Engineer: The site mixes charged side chains with aromatic and aliphatic ones, so an antibody has to cover oily surface without stranding charges away from water. The target is 50S ribosomal protein L18 from Solanoideae, possibly one domain of it.

Target sequence: MVIPPPVRPDRVTKFLKPYVLRMHFTNKYVNAQVVHTPTATVAASASTQEKGLRLAMVESKENTRDVAAAAKIGKLLGERLQAKGVPAISVFFKREQRYHGKVKAVIDSVREAGIELV

Starting antibody Fv: VH: EVQLVESGGGLVKPGGSLKLSCTASGFKFSRYFMSWVRQTPEKRLEWVAFISNNNDQKYYPDTVKGRFTISRDNAENTLYLQMSSLKSEDTAIYYCARESSSGLDYWGLGTTLTVSS VL: DIQMTQSPSSLSASLGGRVTITCKASQDISNYLAWYQHKPGKGPRLLIHYADKLQPGIPSRFSGSGSGRDYSFSISNLEPEDVATYYCLQHYDYESFGAGTKLELK

Computed backbone of the complex, before any changes:
Amino acid sequence: MVIPPPVRPDRVTKFLKPYVLRMHFTNKYVNAQVVHTPTATVAASASTQEKGLRLAMVESKENTRDVAAAAKIGKLLGERLQAKGVPAISVFFKREQRYHGKVKAVIDSVREAGIELV
Amino acid sequence: EVQLVESGGGLVKPGGSLKLSCTASGFKFSRYFMSWVRQTPEKRLEWVAFISNNNDQKYYPDTVKGRFTISRDNAENTLYLQMSSLKSEDTAIYYCARESSSGLDYWGLGTTLTVSS
Amino acid sequence: DIQMTQSPSSLSASLGGRVTITCKASQDISNYLAWYQHKPGKGPRLLIHYADKLQPGIPSRFSGSGSGRDYSFSISNLEPEDVATYYCLQHYDYESFGAGTKLELK
Repeated sequence: MVIPPPVRPDRVTKFLKPYVLRMHFTNKYVNAQVVHTPTATVAASASTQEKGLRLAMVESKENTRDVAAAAKIGKLLGERLQAKGVPAISVFFKREQRYHGKVKAVIDSVREAGIELV
Repeated sequence: EVQLVESGGGLVKPGGSLKLSCTASGFKFSRYFMSWVRQTPEKRLEWVAFISNNNDQKYYPDTVKGRFTISRDNAENTLYLQMSSLKSEDTAIYYCARESSSGLDYWGLGTTLTVSS
Repeated sequence: DIQMTQSPSSLSASLGGRVTITCKASQDISNYLAWYQHKPGKGPRLLIHYADKLQPGIPSRFSGSGSGRDYSFSISNLEPEDVATYYCLQHYDYESFGAGTKLELK
């Protein structure tokens, strides 16, 4: 069994912005999560793959992968961040991600829920 | 009140360079993405640059890519546009604008660049 | 890459009247459509966002509608201060503007 190394002081000082939003989009779903980087744990997440949300969207005949779905995920994630007492996040952009379309919809909806960017 | 004030416009010869500034007040500048938009003499509005709140992401249309560089100084609440290899078609009024979920929600009054021999 | 076709290029209308301006996008922009009023010597003013949502402080005689590729903007009960140029903006994929509509009073 490999025991992970202890967290070093220089890593602690690098985490002045410890909550990082990560987004993943496929042809079928929208996933977003906020990771607490110092502990490598998920502080909150939201996905159109969640059983309750997926079933509700199918019943309402809503698309699970479009811009409207991305906005809904951002709103839900923002609400969950508020419930966890996370007031601010920074955004990790993958190489292919830019501030437009679905990416924009997630970020904007998280902000509209009261979460600040840092 | 949200205010954006552009400066640094002027008359420049083709091939020249100029740096525009935009000073922001009335909001937490470092929390907002920002853009530059220009109005041509034909009264067309054209987006020319975008920057994220922390300088990590910068985007340009092909018409200015490689010639224009957007930057910001969050400590000074100031947005910049460095322009080089200027052409006559760059003649315009340049506005800085704040990005939001509603589009570009606040704009400055603009600063005029004229590129002429 | 998203082209916005705005019509008409100019309008002349009477006080108290109603005008309608349209914008057609070259692709579906998912209601990421805003309307701006622009007067000389000032920066553009955001009137409507998300196709039909009125900005705070904007009079209710301004309205917007549409979806997909086709969007409309109307001013009812025209007043002298409505003399301006109006632009649509898509902000789904970067930003691109319609060519503008100059509104004048008769």

Analyst: Every structure and outcome here comes from prediction, with no lab measurement behind it. Numbering runs sequentially along each chain.

Engineer: Is the design with S to Y at light-chain position 30 predicted to bind worse than the start?

Analyst: No, better, and it becomes the baseline. This CDR-L1 residue rests against the target's V67 before and after, and the ring probably covers that nonpolar side chain more fully. Heavy-chain Y32 loses contact with target R111.

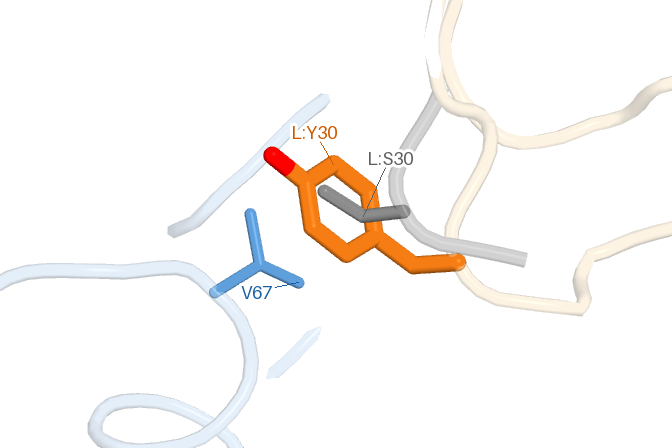
Light-chain S to Y at position 30 beside target V67, with the old side chain gray, the new one orange and target residues blue. Only one of the repeated predictions is pictured each time, with dashes for its possible hydrogen bonds; the description keeps to bonds found in a majority of the models.

Engineer: Does Y to D at light-chain position 94 damage the interface?

Analyst: Yes, predicted binding suffers. In CDR-L3, tyrosine lies against the target's R98, while aspartate forms a salt bridge with it. The ion pair may not repay the lost ring contact and the cost of shedding water.

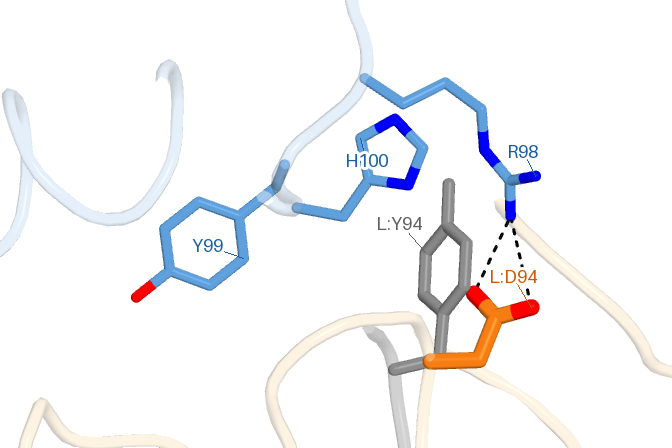
Light-chain Y to D at position 94, with target R98, Y99 and H100.

Engineer: Good or bad for binding: S to I at heavy-chain position 101?

Analyst: Very bad, by prediction. This CDR-H3 serine touches the target's D108 and E112 and hydrogen-bonds to E112. Isoleucine keeps both contacts without the bond. A branched, wholly nonpolar side chain may sit poorly on this charged helix.

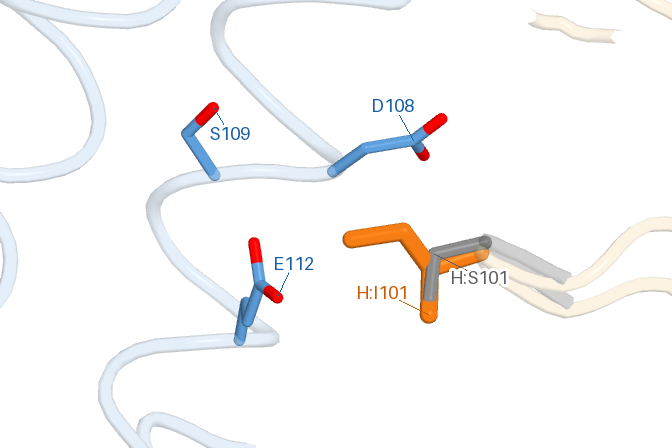
Heavy-chain S to I at position 101, with target D108, S109 and E112.

Engineer: How does Y to Q at light-chain position 32 compare with the baseline?

Analyst: It is expected to underperform. The CDR-L1 tyrosine packs against the target's K104, which glutamine only grazes. Heavy-chain R31 and Y32 gain contacts with target R111, but these apparently cannot replace a ring against lysine's hydrocarbon stem.

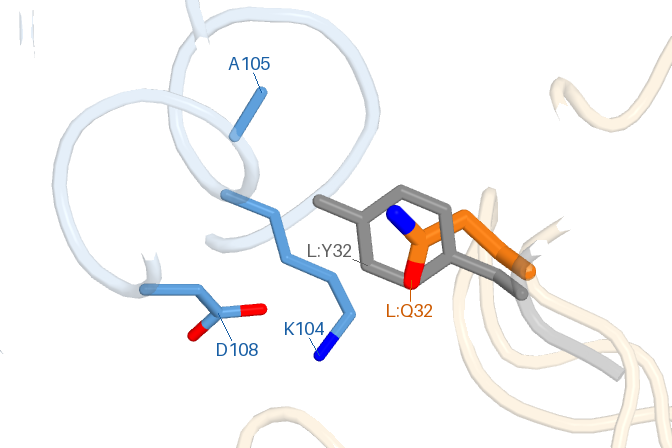
Light-chain Y to Q at position 32, with target K104, A105 and D108.

Engineer: Is predicted binding worse with S to Y at heavy-chain position 101?

Analyst: No, better, and this is the new baseline. Tyrosine keeps the contacts with target D108 and E112 and adds R111. Serine's hydrogen bond goes here too, so that loss alone cannot explain the isoleucine result. A flat ring with a polar tip probably suits these charged neighbours. Light-chain H91 also gains a hydrogen bond to target K104, while light-chain D93 stops packing against target H100.

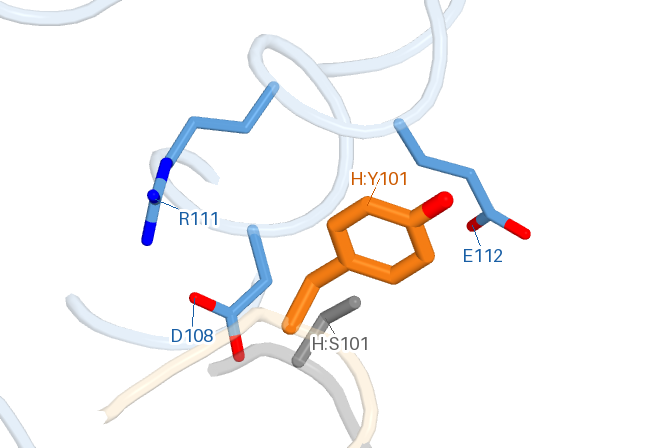
Heavy-chain S to Y at position 101, with target D108, R111 and E112.

Engineer: Would F to L at heavy-chain position 50 harm the interface?

Analyst: Yes, modelled binding weakens. Both side chains reach from CDR-H2 to the target's Y99, so the contacts alone do not explain it. Phenylalanine may offer a better surface for another ring.

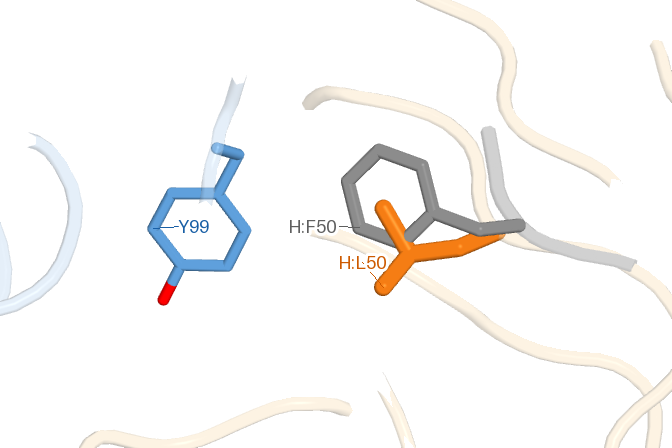
Heavy-chain F to L at position 50, with target Y99.

Engineer: Is E to L at heavy-chain position 99 good or bad for binding?

Analyst: Good, in the prediction, so the baseline takes this substitution. The CDR-H3 glutamate merely brushes the target's Y99 and R111, whereas leucine settles against Y99. Trading a poorly paired charge for hydrophobic contact plausibly explains the gain.

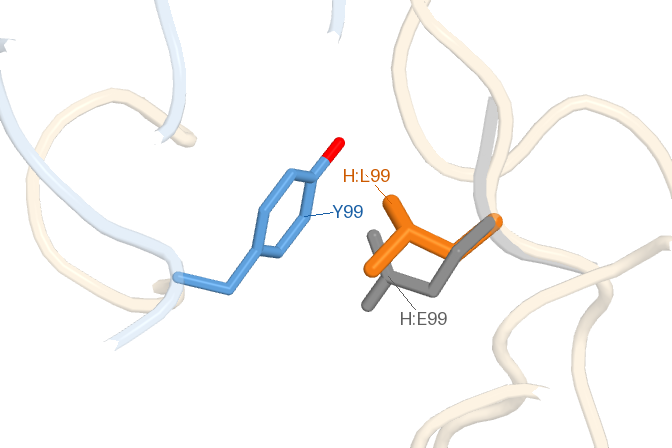
Heavy-chain E to L at position 99, with target Y99.

Engineer: Evaluate F to D at heavy-chain position 33.

Analyst: It is predicted to fall far below the baseline. This CDR-H1 phenylalanine bridges the target's Y99 and L117. With aspartate, the model cannot place the antibody reliably, so the new contacts are unknown. A small charged group seems ill suited to that hydrophobic patch.

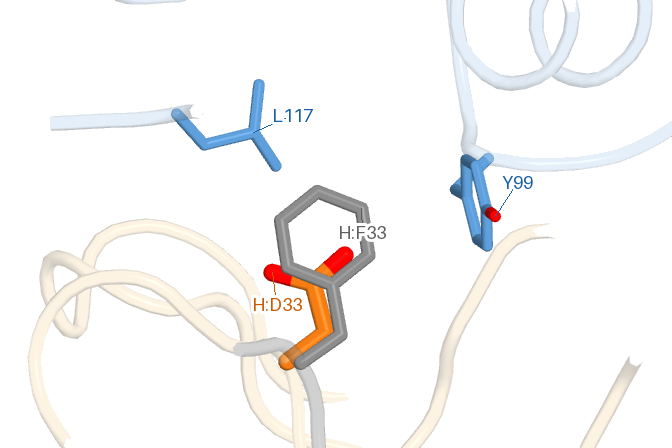
Heavy-chain F to D at position 33, laid onto the earlier design's pose, with target Y99 and L117.

Engineer: Is F to L at heavy-chain position 33 worse than the baseline?

Analyst: Yes, predicted binding is far worse. Leucine keeps target Y99 but loses L117, and heavy-chain L99 also comes away from Y99. New contacts, heavy-chain R31 with target V118 and light-chain Y94 with target H100, do not compensate. Hydrophobicity alone appears insufficient without the ring's reach.

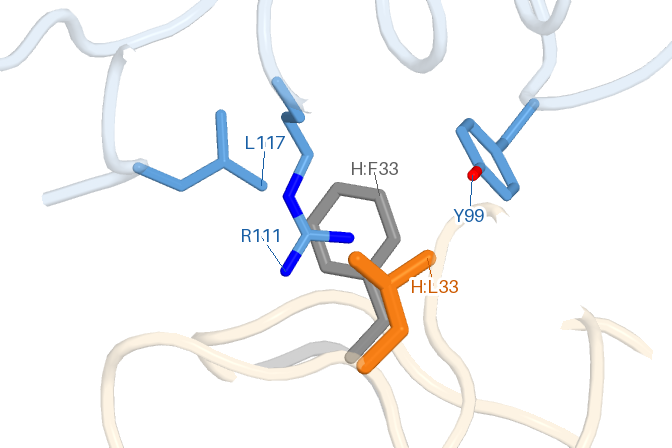
Heavy-chain F to L at position 33, with target Y99, R111 and L117.

Engineer: Does D to G at heavy-chain position 56 hurt the interface?

Analyst: No, predicted binding holds about level, and the baseline stays. The CDR-H2 aspartate only skims the target's V91 and F93, and glycine makes no consistent contact. There is probably little to lose.

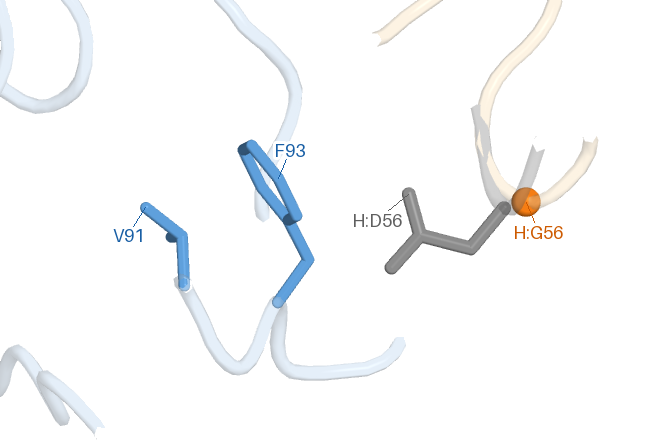
Heavy-chain D to G at position 56, with target V91 and F93.

Engineer: Good or bad: Y to D at heavy-chain position 101?

Analyst: Very bad for computed binding. Of tyrosine's partners, target D108, R111 and E112, aspartate packs only against D108, and its negative charge sits near E112, probably repelling it. Heavy-chain Y59 also loses its packing and backbone hydrogen bond with target Y99, though light-chain D93 regains packing against target H100.

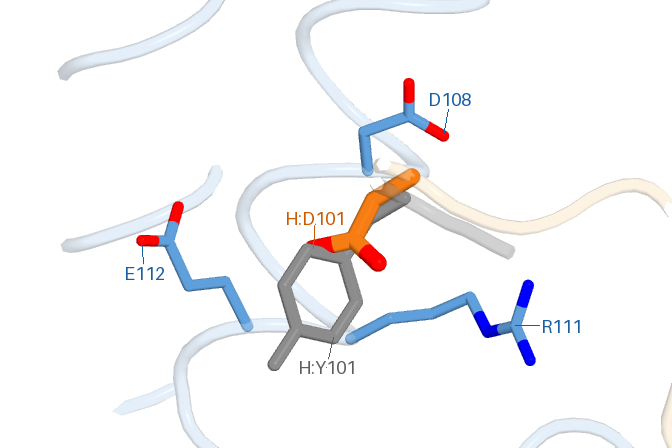
Heavy-chain Y to D at position 101, with target D108, R111 and E112.

Engineer: How does L to P at heavy-chain position 99 fare against the baseline?

Analyst: It is expected to do far worse. Leucine's contact with target Y99 disappears, and proline finds no lasting partner. Heavy-chain Y101 also loses target R111, which suggests that proline's constrained backbone reshapes CDR-H3. Light-chain D93 packs against target H100 again, to little avail.

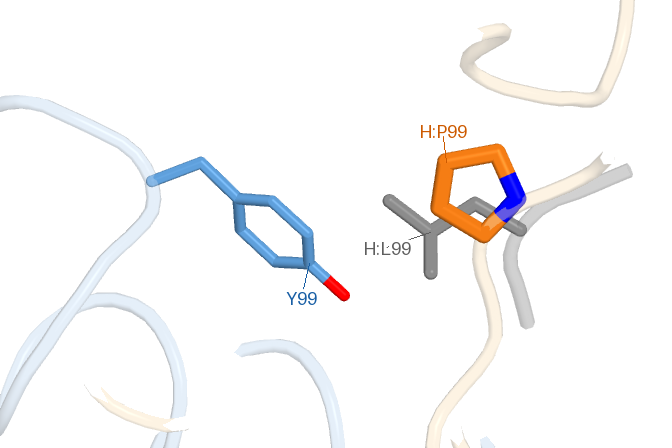
Heavy-chain L to P at position 99, with target Y99.

Engineer: Is binding worse with F to I at heavy-chain position 33?

Analyst: Yes, far worse in the model, which gives no trustworthy arrangement of the complex. Like aspartate and leucine, isoleucine presumably cannot replace the ring spanning target Y99 and L117.

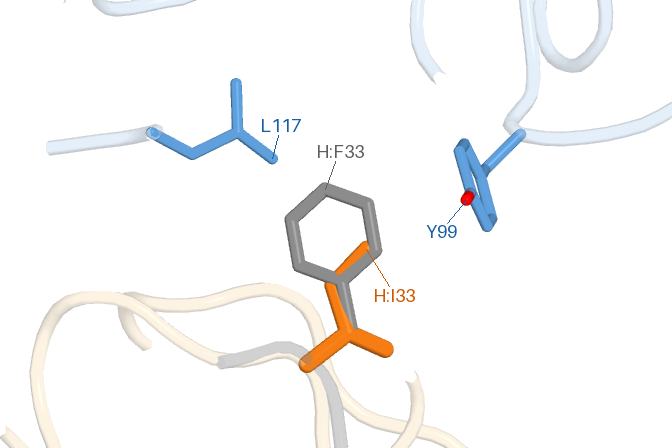
Heavy-chain F to I at position 33, with target Y99 and L117.

Engineer: Would Q to E at heavy-chain position 57 damage the interface?

Analyst: Yes, predicted binding suffers greatly. Both residues lie against the target's F93 from CDR-H2, so the contacts leave the drop unexplained. Their shapes are similar, which suggests a cost for putting negative charge beside that ring.

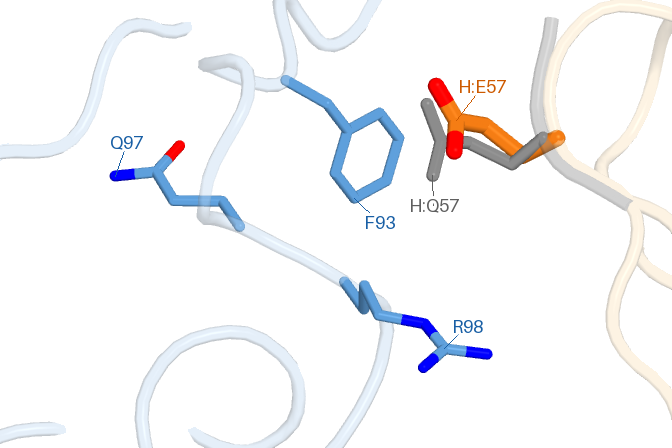
Heavy-chain Q to E at position 57, with target F93, Q97 and R98.

Engineer: Which design is best overall?

Analyst: The one combining S to Y at light-chain position 30, S to Y at heavy-chain position 101 and E to L at heavy-chain position 99. It is predicted to bind far better than the start, with a confidently modelled interface.

Its sequence: VH: EVQLVESGGGLVKPGGSLKLSCTASGFKFSRYFMSWVRQTPEKRLEWVAFISNNNDQKYYPDTVKGRFTISRDNAENTLYLQMSSLKSEDTAIYYCARLSYSGLDYWGLGTTLTVSS VL: DIQMTQSPSSLSASLGGRVTITCKASQDIYNYLAWYQHKPGKGPRLLIHYADKLQPGIPSRFSGSGSGRDYSFSISNLEPEDVATYYCLQHYDYESFGAGTKLELK

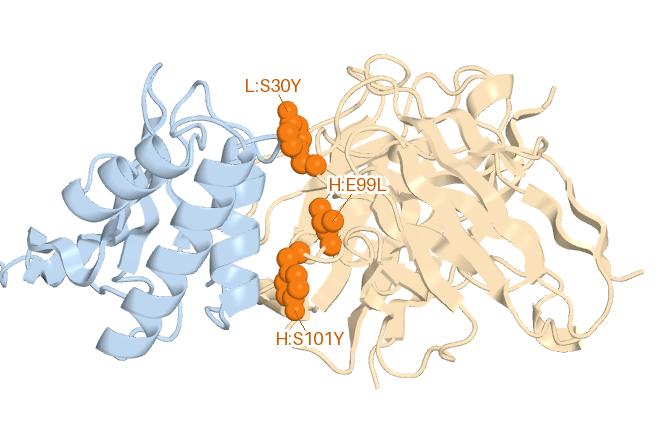
The whole final complex, target pale blue and binder pale orange, with side chains that differ from the start as orange spheres.

Engineer: What does this target want from a binder?

Analyst: The predictions favor hydrophobic cover around target Y99: phenylalanine at heavy-chain 33, also reaching target L117, phenylalanine at heavy-chain 50 and leucine at heavy-chain 99. They favor tyrosine at heavy-chain 101 against target D108, R111 and E112, and at light-chain 30 and 32 against target V67 and K104 respectively. Light-chain 94 does better with tyrosine than aspartate, and heavy-chain 57 with neutral glutamine beside target F93, while heavy-chain 56 tolerates glycine.

The modelled interface also uses a salt bridge from heavy-chain R31 to target E116, and hydrogen bonds from heavy-chain N53 and Y59 and light-chain H91, Y92 and D93, though no substitution tests these.

The predictions argue against shrinking the contacting rings, placing isoleucine at heavy-chain 101 or proline at heavy-chain 99, and adding negative charge at heavy-chain 33, 57 or 101.